# Mutations in an antibody Fv directed at ORF117

The target is uncharacterized protein ORF117 from Acidianus two-tailed virus.

Target sequence: MGVWSVVLYLLNTLIVPFRDERAKFEIERVSAEEAKKIIQMHNSQFVSAIGHSASANALSLLLGVAVPVNRTEVFFNVGDEAIAMALKKRLAEGQVLRTVQELEAVGFDLYYIKRVQ

Starting Fv, heavy (HC) and light (LC) chains: VH: QVQLVQSGAEVKKPGASVKVSCKGSGYTSEDYLIHWVRQAPGQRLEWIGEILVDIELPKYNQKFKGRVTLTVDISASTAYMELSSLRSEDTAVYYCARSDRQSIIRIFDIWGQGTLVTVSS VL: DVVMTQSPLSLPVTPGEPASISCRSSQSLPPYNGKNPLNWYLQKPGQSPQLLIYGASKRASGVPDRFSGSGSGTDFTLKISRVEAEDVGVYYCMQTVQGPYTFGQGTKVEIK

Folding the sequences together gives this model.
């Protein structure tokens, strides 16, 4: 492949910043298994934009990979992708999720996001 | 000063298990992964697996699947590698090493001193 | 698995002379966040490995500037501009693009 291709972000929010005056995104809800396949199609290369260990740990449990804690600003270019996790309940301060069962009790949705324009 | 200190040498018979410890000091262990790497006599280094300390999430080299278990005791800042069903070809020096969880490029910046495991009948 | 191949495997060097070690991967190692996922370690006699170069070209803390790394894709090089007696040991490259992480065979550098 030629020049730097798309970036796959890992997010804990559906907020998708961009620098252009307008953008179009496609967003679909996905399973953990579908998310794992997307990661595999990117050779397990992704950029974490998850700034808190609890969220990084939760996504690590779901994806079976170590998700970095990395506070960084994300701005989507055309073709960029993301896997976003949205927890259904707010975590208590200092709460640690160590198992998938604990995460399922909190509840979550996973989304695949692609900037198409 | 940051260091990783491993348990002492072990002599085992074929079929036995060995558990090697790796105690970290001088850093916050939850921010790191611990990797295990071995070196048989005259052989290259071989990655065994990693564990994200904060949640005890392991990932293994499939070559060792079913025989290796990685665990942590966070309160003791100690990681463990257990290798079961030992064979003579498992004779090697076993190292632990750390990498920062914030980098997906696994940079092993600090290594333990190594633990010789000898498997002989 | 990604196979890492080093050459030469044995490198006797006269003190003060340069040395160059090649590391090639069986498949391209795409950069992650602008960093090449290729590291170099030195294992001195009787010691554990120590980090020398990370990201193909970045020197670890305390590593003298006579060591330099370069390369991308499948071809990587470690250079020592002037070999000193303390540089003897086995040099390993390691890829970190995908598990299992794999090392080259090692290049034994020794003073002749």
């Amino acid at each position: 492949m030629g020049v730097w291709s798309v970036v796959l972000y890992l997010l804990n929010t559906l907020i998708v910043p961009f620098r252009d005056e307008r953008a179009k995104f496609e967003i679909e809800r996905v399973s953990a298994e579908e998310a794992k396949k997307i990661i595999q199609m990117h050779n397990s290369q992704f950029v974490s934009a998850i700034g808190h260990s609890a969220s990084a740990n939760a996504l690590s449990l779901l994806l079976g990979v170590a998700v970095p804690v990395n506070r960084t600003e994300v701005f989507f270019n055309v073709g960029d992708e993301a896997i976003a996790m949205a927890l259904k309940k707010r975590l208590a301060e200092g709460q640690v999720l160590r198992t998938v069962q604990e995460l399922e009790a909190v509840g979550f949705d996973l989304y695949y996001i692609k900037r198409v324009q | 000063q940051v260091q990783l200190v491993q348990s002492g040498a072990e002599v085992k018979k074929p079929g036995a298990s060995v558990k090697v410890s790796c105690k970290g000091s001088g850093y916050t262990s939850e921010d790191y992964l611990i990797h295990w790497v071995r070196q048989a006599p005259g052989q290259r280094l071989e990655w065994i697996g990693e564990i994200l300390v904060d949640i005890e999430l392991p990932k293994y080299n499939q070559k060792f699947k079913g025989r290796v278990t990685l665990t942590v005791d966070i309160s003791a800042s100690t990681a463990y590698m257990e290798l079961s069903s030992l064979r003579s070809e498992d004779t090697a020096v076993y190292y632990c090493a750390r990498s920062d969880r914030q980098s997906i490029i696994r940079i092993f910046d600090i290594w333990g001193q190594g633990t010789l495991v000898t498997v002989s009948s | 698995d990604v196979v890492m191949t080093q050459s030469p495997l044995s490198l006797p060097v006269t003190p003060g002379e340069p040395a160059s070690i090649s590391c090639r991967s069986s498949q391209s190692l795409p950069p992650y966040n602008g960093k090449n996922p290729l590291n170099w370690y030195l294992q001195k006699p009787g010691q554990s490995p120590q980090l020398l170069i990370y990201g193909a070209s970045k020197r670890a803390s305390g590593v003298p500037d006579r060591f330099s790394g370069s390369g991308s894709g499948t071809d990587f090089t470690l250079k020592i501009s002037r070999v000193e007696a303390e540089d003897v040991g086995v040099y390993y490259c390691m890829q970190t693009v995908q598990g299992p992480y794999t090392f080259g065979q090692g290049t034994k550098v020794e003073i002749k």

All structures and outcomes here reflect a computational prediction of the interface, not a laboratory measurement.

## Round 1

The mutations are HC arginine 101 to tyrosine, LC proline 31 to tryptophan and LC tyrosine 32 to valine, numbered sequentially along each chain. HC Arg101 hydrogen-bonds to target Asn57 and the Val67 backbone, while LC Pro31 has no lasting contact. LC Tyr32 lies against target Gln45, Phe46 and Val47 and bonds to the Phe46 backbone.

Once this variant is adopted, the Fv is predicted to bind far more loosely than the starting design. No reliable pose emerges, and the three effects cannot be separated.

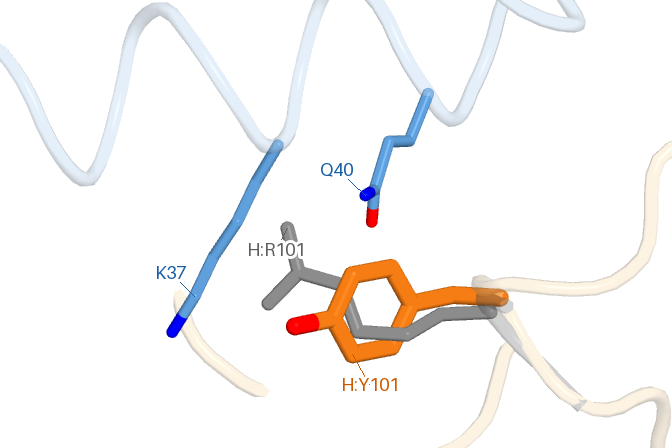
HC arginine 101 to tyrosine (old side chain gray, new orange) with target Lys37 and Gln40 (blue), the old binder overlaid on the new pose. Only one of the repeated predictions is pictured each time, with dashes for its possible hydrogen bonds; only those that persist from model to model count as bonds in the text.

## Round 2

HC aspartate 54 to glutamate accompanies HC arginine 101 to tyrosine. Both original side chains hydrogen-bond to target Asn57, and the HC Asp54 backbone bonds to target Arg98.

Against the target, the pair makes for a much worse predicted binder. Its placement is uncertain, possibly because both polar partners of target Asn57 change at once.

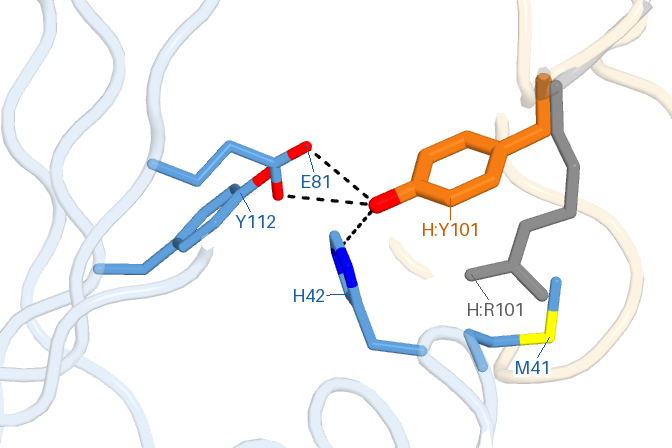
HC arginine 101 to tyrosine with target Met41, His42, Glu81 and Tyr112, the old binder overlaid on the new pose.

## Round 3

HC arginine 101 to methionine, made alone, replaces the side chain that links target Asn57 and the Val67 backbone.

With this mutation, the Fv is expected to grip the target far worse. It finds no dependable position. Methionine is long but cannot donate hydrogen bonds, which suggests that this site needs polar groups.

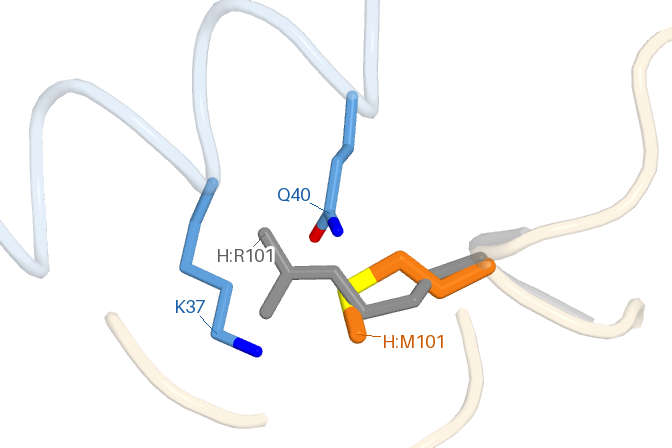
HC arginine 101 to methionine with target Lys37 and Gln40, the old binder overlaid on the new pose.

## Round 4

This round combines HC leucine 57 to asparagine, LC proline 30 to serine and LC valine 97 to glutamine. HC Leu57 rests on target Ser60, Gly64 and Val65. Both LC residues graze target Gln45, and the valine also brushes target Asn43.

Introduced together, the mutations are a large setback for modelled binding. The complex is poorly defined. Loss of the leucine's nonpolar surface may contribute, though the LC mutations could also be responsible.

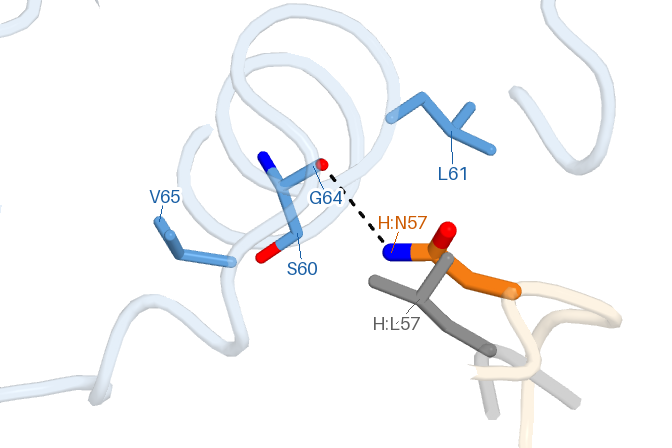
HC leucine 57 to asparagine with target Ser60, Leu61, Gly64 and Val65.

## Round 5

The mutations are HC aspartate 54 to valine, HC glutamine 102 to serine and LC valine 97 to asparagine. The aspartate bonds to target Asn57 and Arg98, the glutamine leans on target Val69, and the LC valine skims target Asn43 and Gln45.

The variant's predicted affinity is roughly maintained, and the starting design remains the current lead. HC Val54 keeps only the backbone bond to target Arg98, HC Ser102 scarcely reaches target Val69, and LC Asn97 bonds to target Gln45. Elsewhere, HC Glu30 gains a salt bridge to target Arg98 while LC Tyr32 releases target Phe46, so gains and losses may cancel.

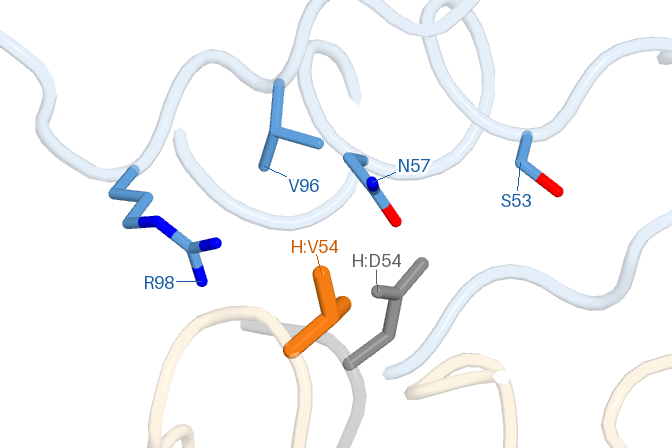
HC aspartate 54 to valine with target Ser53, Asn57, Val96 and Arg98.

## Round 6

HC arginine 101 to lysine changes the group that bonds to target Asn57 and the Val67 backbone.

The computed call on this mutation is far worse binding. No pose can be trusted. Positive charge is apparently insufficient, perhaps because a single amine cannot reproduce the bonding geometry of a flat guanidinium group.

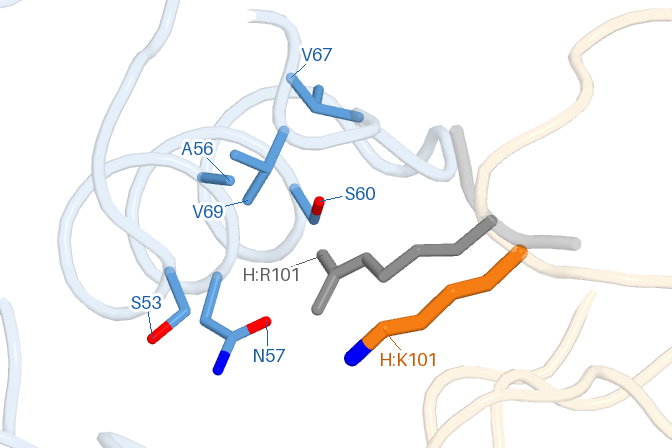
HC arginine 101 to lysine with target Ala56, Asn57, Ser60 and Val67.

## Round 7

HC aspartate 54 to valine is paired with HC serine 103 to glycine. The aspartate, in CDR-H2, bonds to target Asn57 and Arg98, while the serine, in CDR-H3, has no stable contact.

Once this variant is adopted, the Fv is predicted to bind more tightly, and it becomes the current lead. HC Gly103 forms a backbone-to-backbone hydrogen bond with target Val69. As in round 5, HC Val54 retains the backbone bond to target Arg98 and HC Glu30 gains its salt bridge. Glycine's flexibility may let the two backbones meet, although neither mutation is tested alone.

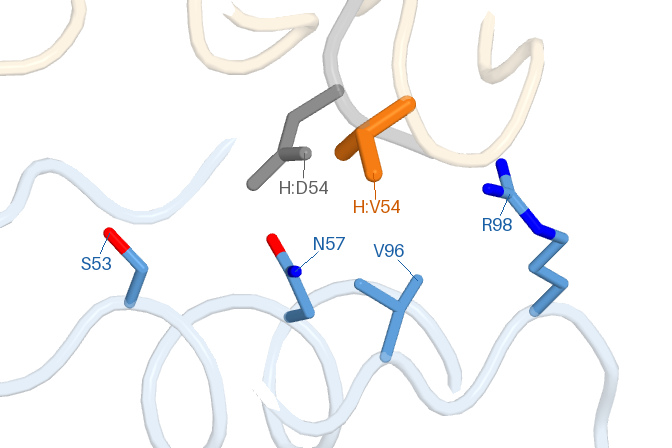
HC aspartate 54 to valine with target Ser53, Asn57, Val96 and Arg98.

## Round 8

This round combines HC arginine 101 to asparagine, HC isoleucine 104 to glutamine and LC valine 97 to phenylalanine. HC Arg101 now contacts target Ala56, Asn57, Ser60 and Val67 through Val69. HC Ile104 sits against target Asn70, and LC Val97 grazes target Gln45.

Against the target, the three make for a better predicted binder, and all are carried forward. HC Asn101 keeps only the contacts with target Val67 through Val69, including both hydrogen bonds there. HC Gln104 lies against target Val47 and bonds to Asn70 and the Phe46 and Ser48 backbones. LC Phe97 covers target Gln45 and adds a backbone bond to it. Together, these gains plausibly outweigh the lost contacts.

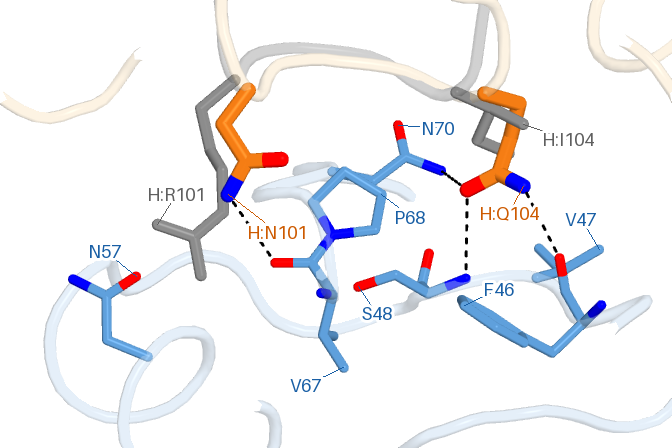
HC arginine 101 to asparagine and HC isoleucine 104 to glutamine with target Phe46, Ser48, Val67 and Asn70.

## Round 9

HC aspartate 31 to lysine reverses a charge in CDR-H1, where the aspartate only brushes target Ser53, Asn57 and Val69.

With this mutation, the Fv is expected to grip the target worse than the current lead. HC Lys31 finds no steady partner, and HC Val54 and Ile55 lose contacts with target Arg98. Added positive charge may be unwelcome near that arginine.

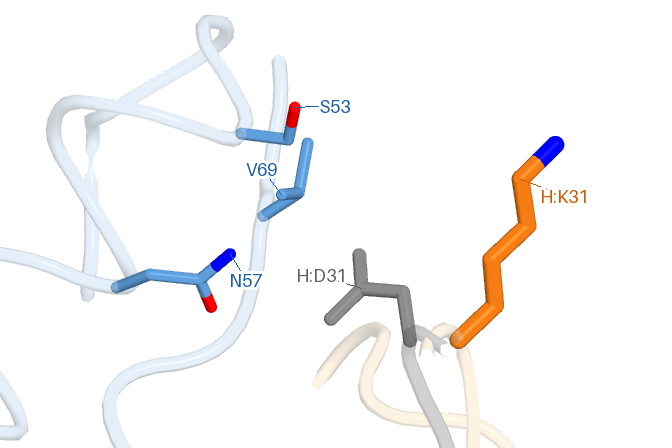
HC aspartate 31 to lysine with target Ser53, Asn57 and Val69.

## Round 10

LC proline 30 to tyrosine alters a CDR-L1 position with no persistent target contact.

Introduced into the current lead, the mutation is about neutral for modelled binding and is not kept. LC Tyr30 and Tyr32 reach target Trp4, while HC Gln104 loses its bond to target Asn70. Extra packing near the target's N-terminus seems to offer little net benefit.

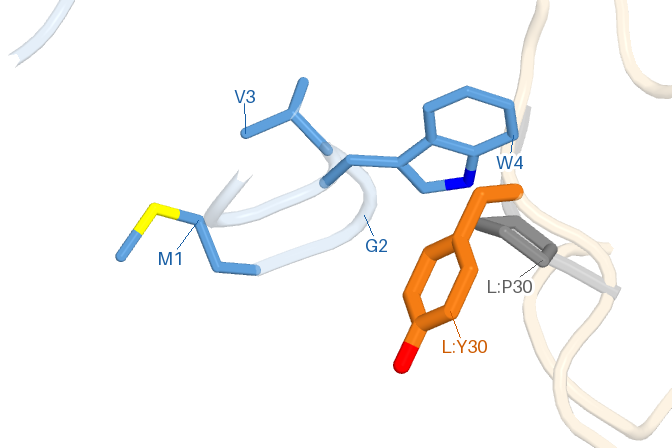
LC proline 30 to tyrosine with target Met1, Gly2, Val3 and Trp4.

## Round 11

The mutations, all in HC, are asparagine 101 to arginine, glutamine 102 to serine and glutamine 104 to isoleucine. The first two residues line target Val67 through Val69, and the third bonds to target Phe46, Ser48 and Asn70.

The variant's predicted affinity decreases. HC Arg101 regains bonds to target Ala56, Asn57 and Ser60, but HC Ser102 and Ile104 make only glancing contact. Isoleucine cannot replace glutamine's side-chain hydrogen bonds, which may be part of the combined cost.

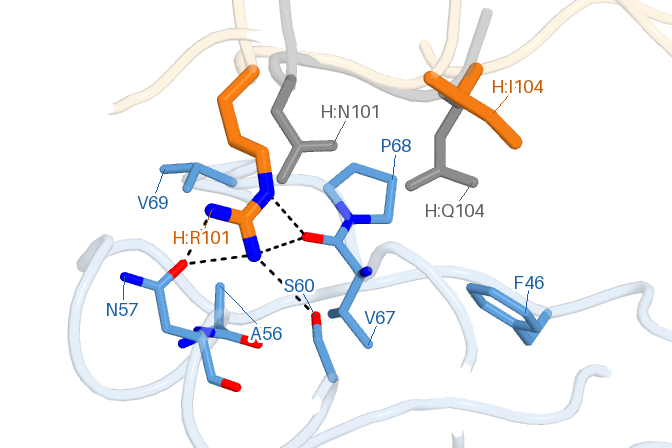
HC asparagine 101 to arginine and HC glutamine 104 to isoleucine with target Phe46, Asn57, Ser60 and Val67.

## Round 12

HC asparagine 101 to arginine joins HC isoleucine 105 to glycine and LC phenylalanine 97 to glycine. The asparagine holds target Val67 through Val69, the isoleucine has no regular contact, and the phenylalanine engages target Gln45.

The computed call on this set is worse binding. HC Arg101 again reaches target Asn57 and Ser60, HC Gly105 remains unengaged, and LC Gly97 keeps only the backbone bond to target Gln45. Two new glycines may loosen the loops, but no single cause is isolated.

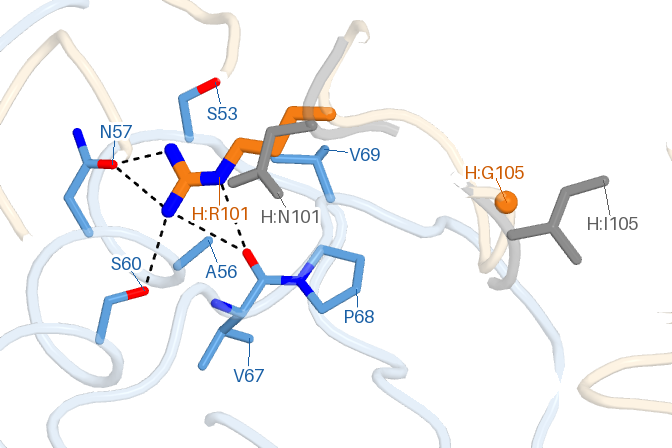
HC asparagine 101 to arginine and HC isoleucine 105 to glycine with target Asn57, Ser60, Val67 and Val69.

## Round 13

HC asparagine 101 to glutamine is paired with HC glutamine 102 to glutamate. The asparagine bonds to the target backbone at Val67 and Val69, and the glutamine rests on target Val69.

Once this variant is adopted, the Fv is predicted to bind much as before, so the current lead stands. HC Gln101 preserves both bonds and adds one to target Asn57, while HC Glu102 forms a salt bridge with target Arg71. The cost of shedding water may offset these polar gains.

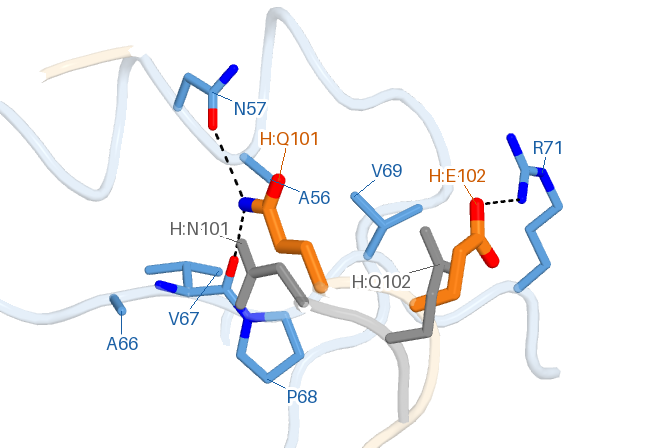
HC asparagine 101 to glutamine and HC glutamine 102 to glutamate with target Asn57, Val67, Val69 and Arg71.

## Round 14

LC proline 31 to leucine replaces a CDR-L1 residue that has no consistent contact with the target.

Against the target, the mutation makes for a better predicted binder, which becomes the current lead. LC Leu31 has no steady contact either, and HC Gln104 loses its bond to target Asn70. The contacts do not explain the gain, although removing proline might let the loop settle differently.

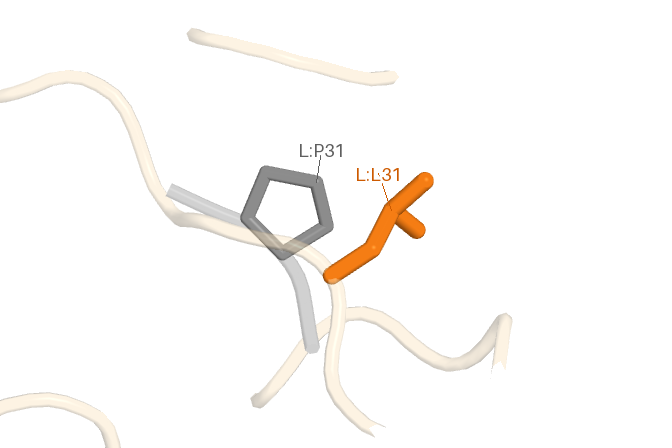
LC proline 31 to leucine, with no target residue close enough to show.

## Round 15

HC glutamine 102 to tryptophan accompanies LC serine 28 to phenylalanine. The glutamine lies on target Val69, and the serine has no stable contact.

With these mutations, the Fv is expected to grip the target about the same, and neither is retained. HC Trp102 still meets target Val69, and LC Phe28 finds no partner. The extra aromatic bulk appears to go largely unused.

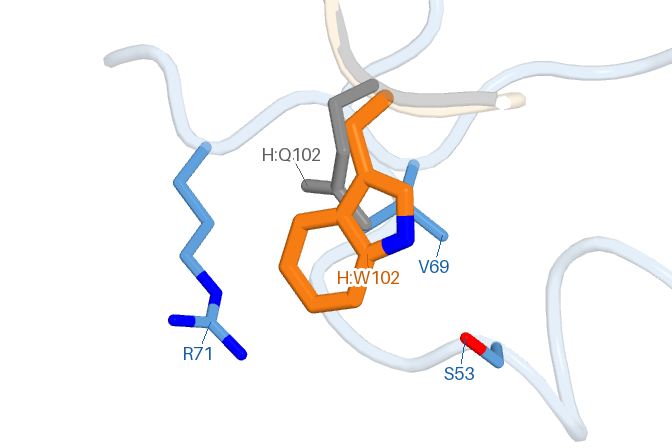
HC glutamine 102 to tryptophan with target Ser53, Val69 and Arg71.

## Round 16

LC asparagine 33 to tyrosine changes a CDR-L1 residue that hydrogen-bonds to target Asn70 and Thr72.

Introduced into the current lead, the mutation is a setback for modelled binding. LC Tyr33 settles against target Val47 and Thr72 but makes neither bond, suggesting that a compact amide suits this polar patch better than a ring.

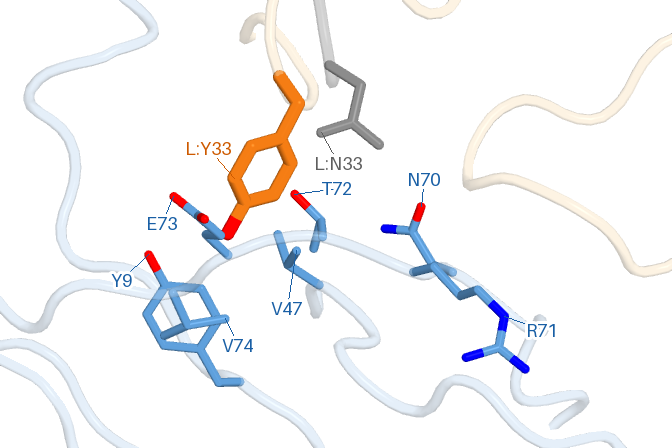
LC asparagine 33 to tyrosine with target Val47, Asn70 and Thr72.

## Round 17

HC asparagine 101 to glutamine is combined with HC glycine 103 to serine. Both original residues pair backbone to backbone with target Val69, and the asparagine also contacts target Val67 and Pro68.

The variant's predicted affinity decreases. HC Gln101 keeps its bonds and adds one to target Asn57, whereas HC Ser103 loses the bond to target Val69. Because round 13 tolerates HC Gln101, albeit with a different partner mutation, the serine is the likelier cause.

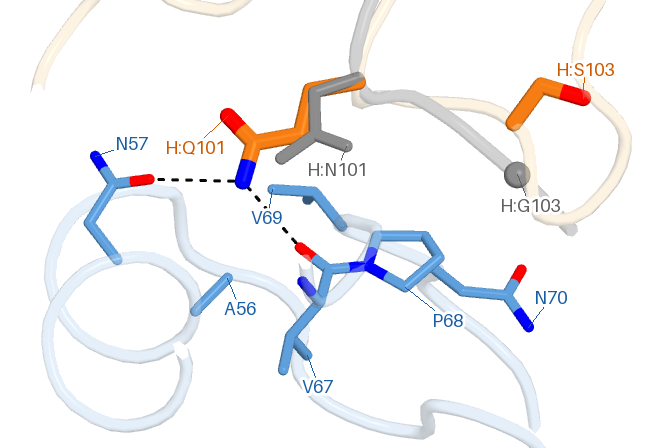
HC asparagine 101 to glutamine and HC glycine 103 to serine with target Asn57, Val67, Pro68 and Val69.

## The best design and what the predictions favor

The round 14 design is the best overall and is predicted to bind far better than the start. It carries HC Val54, Asn101, Gly103 and Gln104, with LC Leu31 and Phe97.

Final sequence: VH: QVQLVQSGAEVKKPGASVKVSCKGSGYTSEDYLIHWVRQAPGQRLEWIGEILVVIELPKYNQKFKGRVTLTVDISASTAYMELSSLRSEDTAVYYCARSDNQGQIRIFDIWGQGTLVTVSS VL: DVVMTQSPLSLPVTPGEPASISCRSSQSLPLYNGKNPLNWYLQKPGQSPQLLIYGASKRASGVPDRFSGSGSGTDFTLKISRVEAEDVGVYYCMQTFQGPYTFGQGTKVEIK

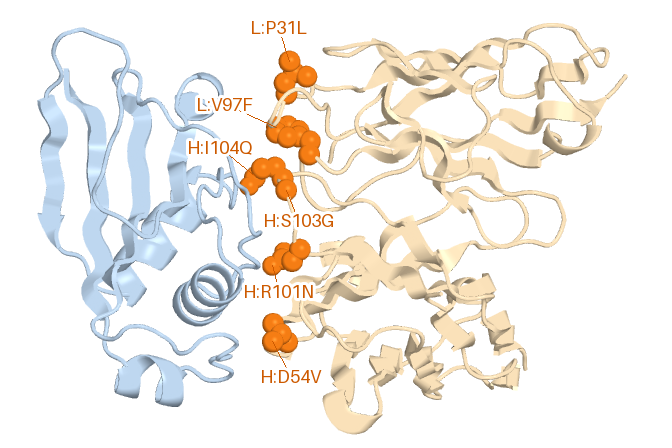
The final complex, with the target pale blue, the binder pale orange and the mutated side chains as orange spheres.

The predictions favor a CDR-H3 that hydrogen-bonds to the backbone of the target's loops. An amide at HC 101 and glycine at HC 103 engage target Val67 through Val69, while glutamine at HC 104 reaches target Phe46 and Ser48, although these preferences come from combined mutations. LC Asn33 adds bonds to target Asn70 and Thr72. Alongside, nonpolar HC Leu52, Val54, Ile55 and Leu57 cover the target helix around Ser60 and the nearby loops, and acidic HC Glu30 pairs with target Arg98. Leucine is favored over proline at LC 31 despite lacking steady contact.

The predictions disfavor methionine or lysine at HC 101, lysine at HC 31 and tyrosine at LC 33. Tyrosine at HC 101, asparagine at HC 57, serine at HC 103 and isoleucine at HC 104 are also suspect, though tested only in combination. Added contacts at LC 30 or HC 102 bring no clear computed gain, so preserving the backbone hydrogen bonds appears more useful than enlarging the interface.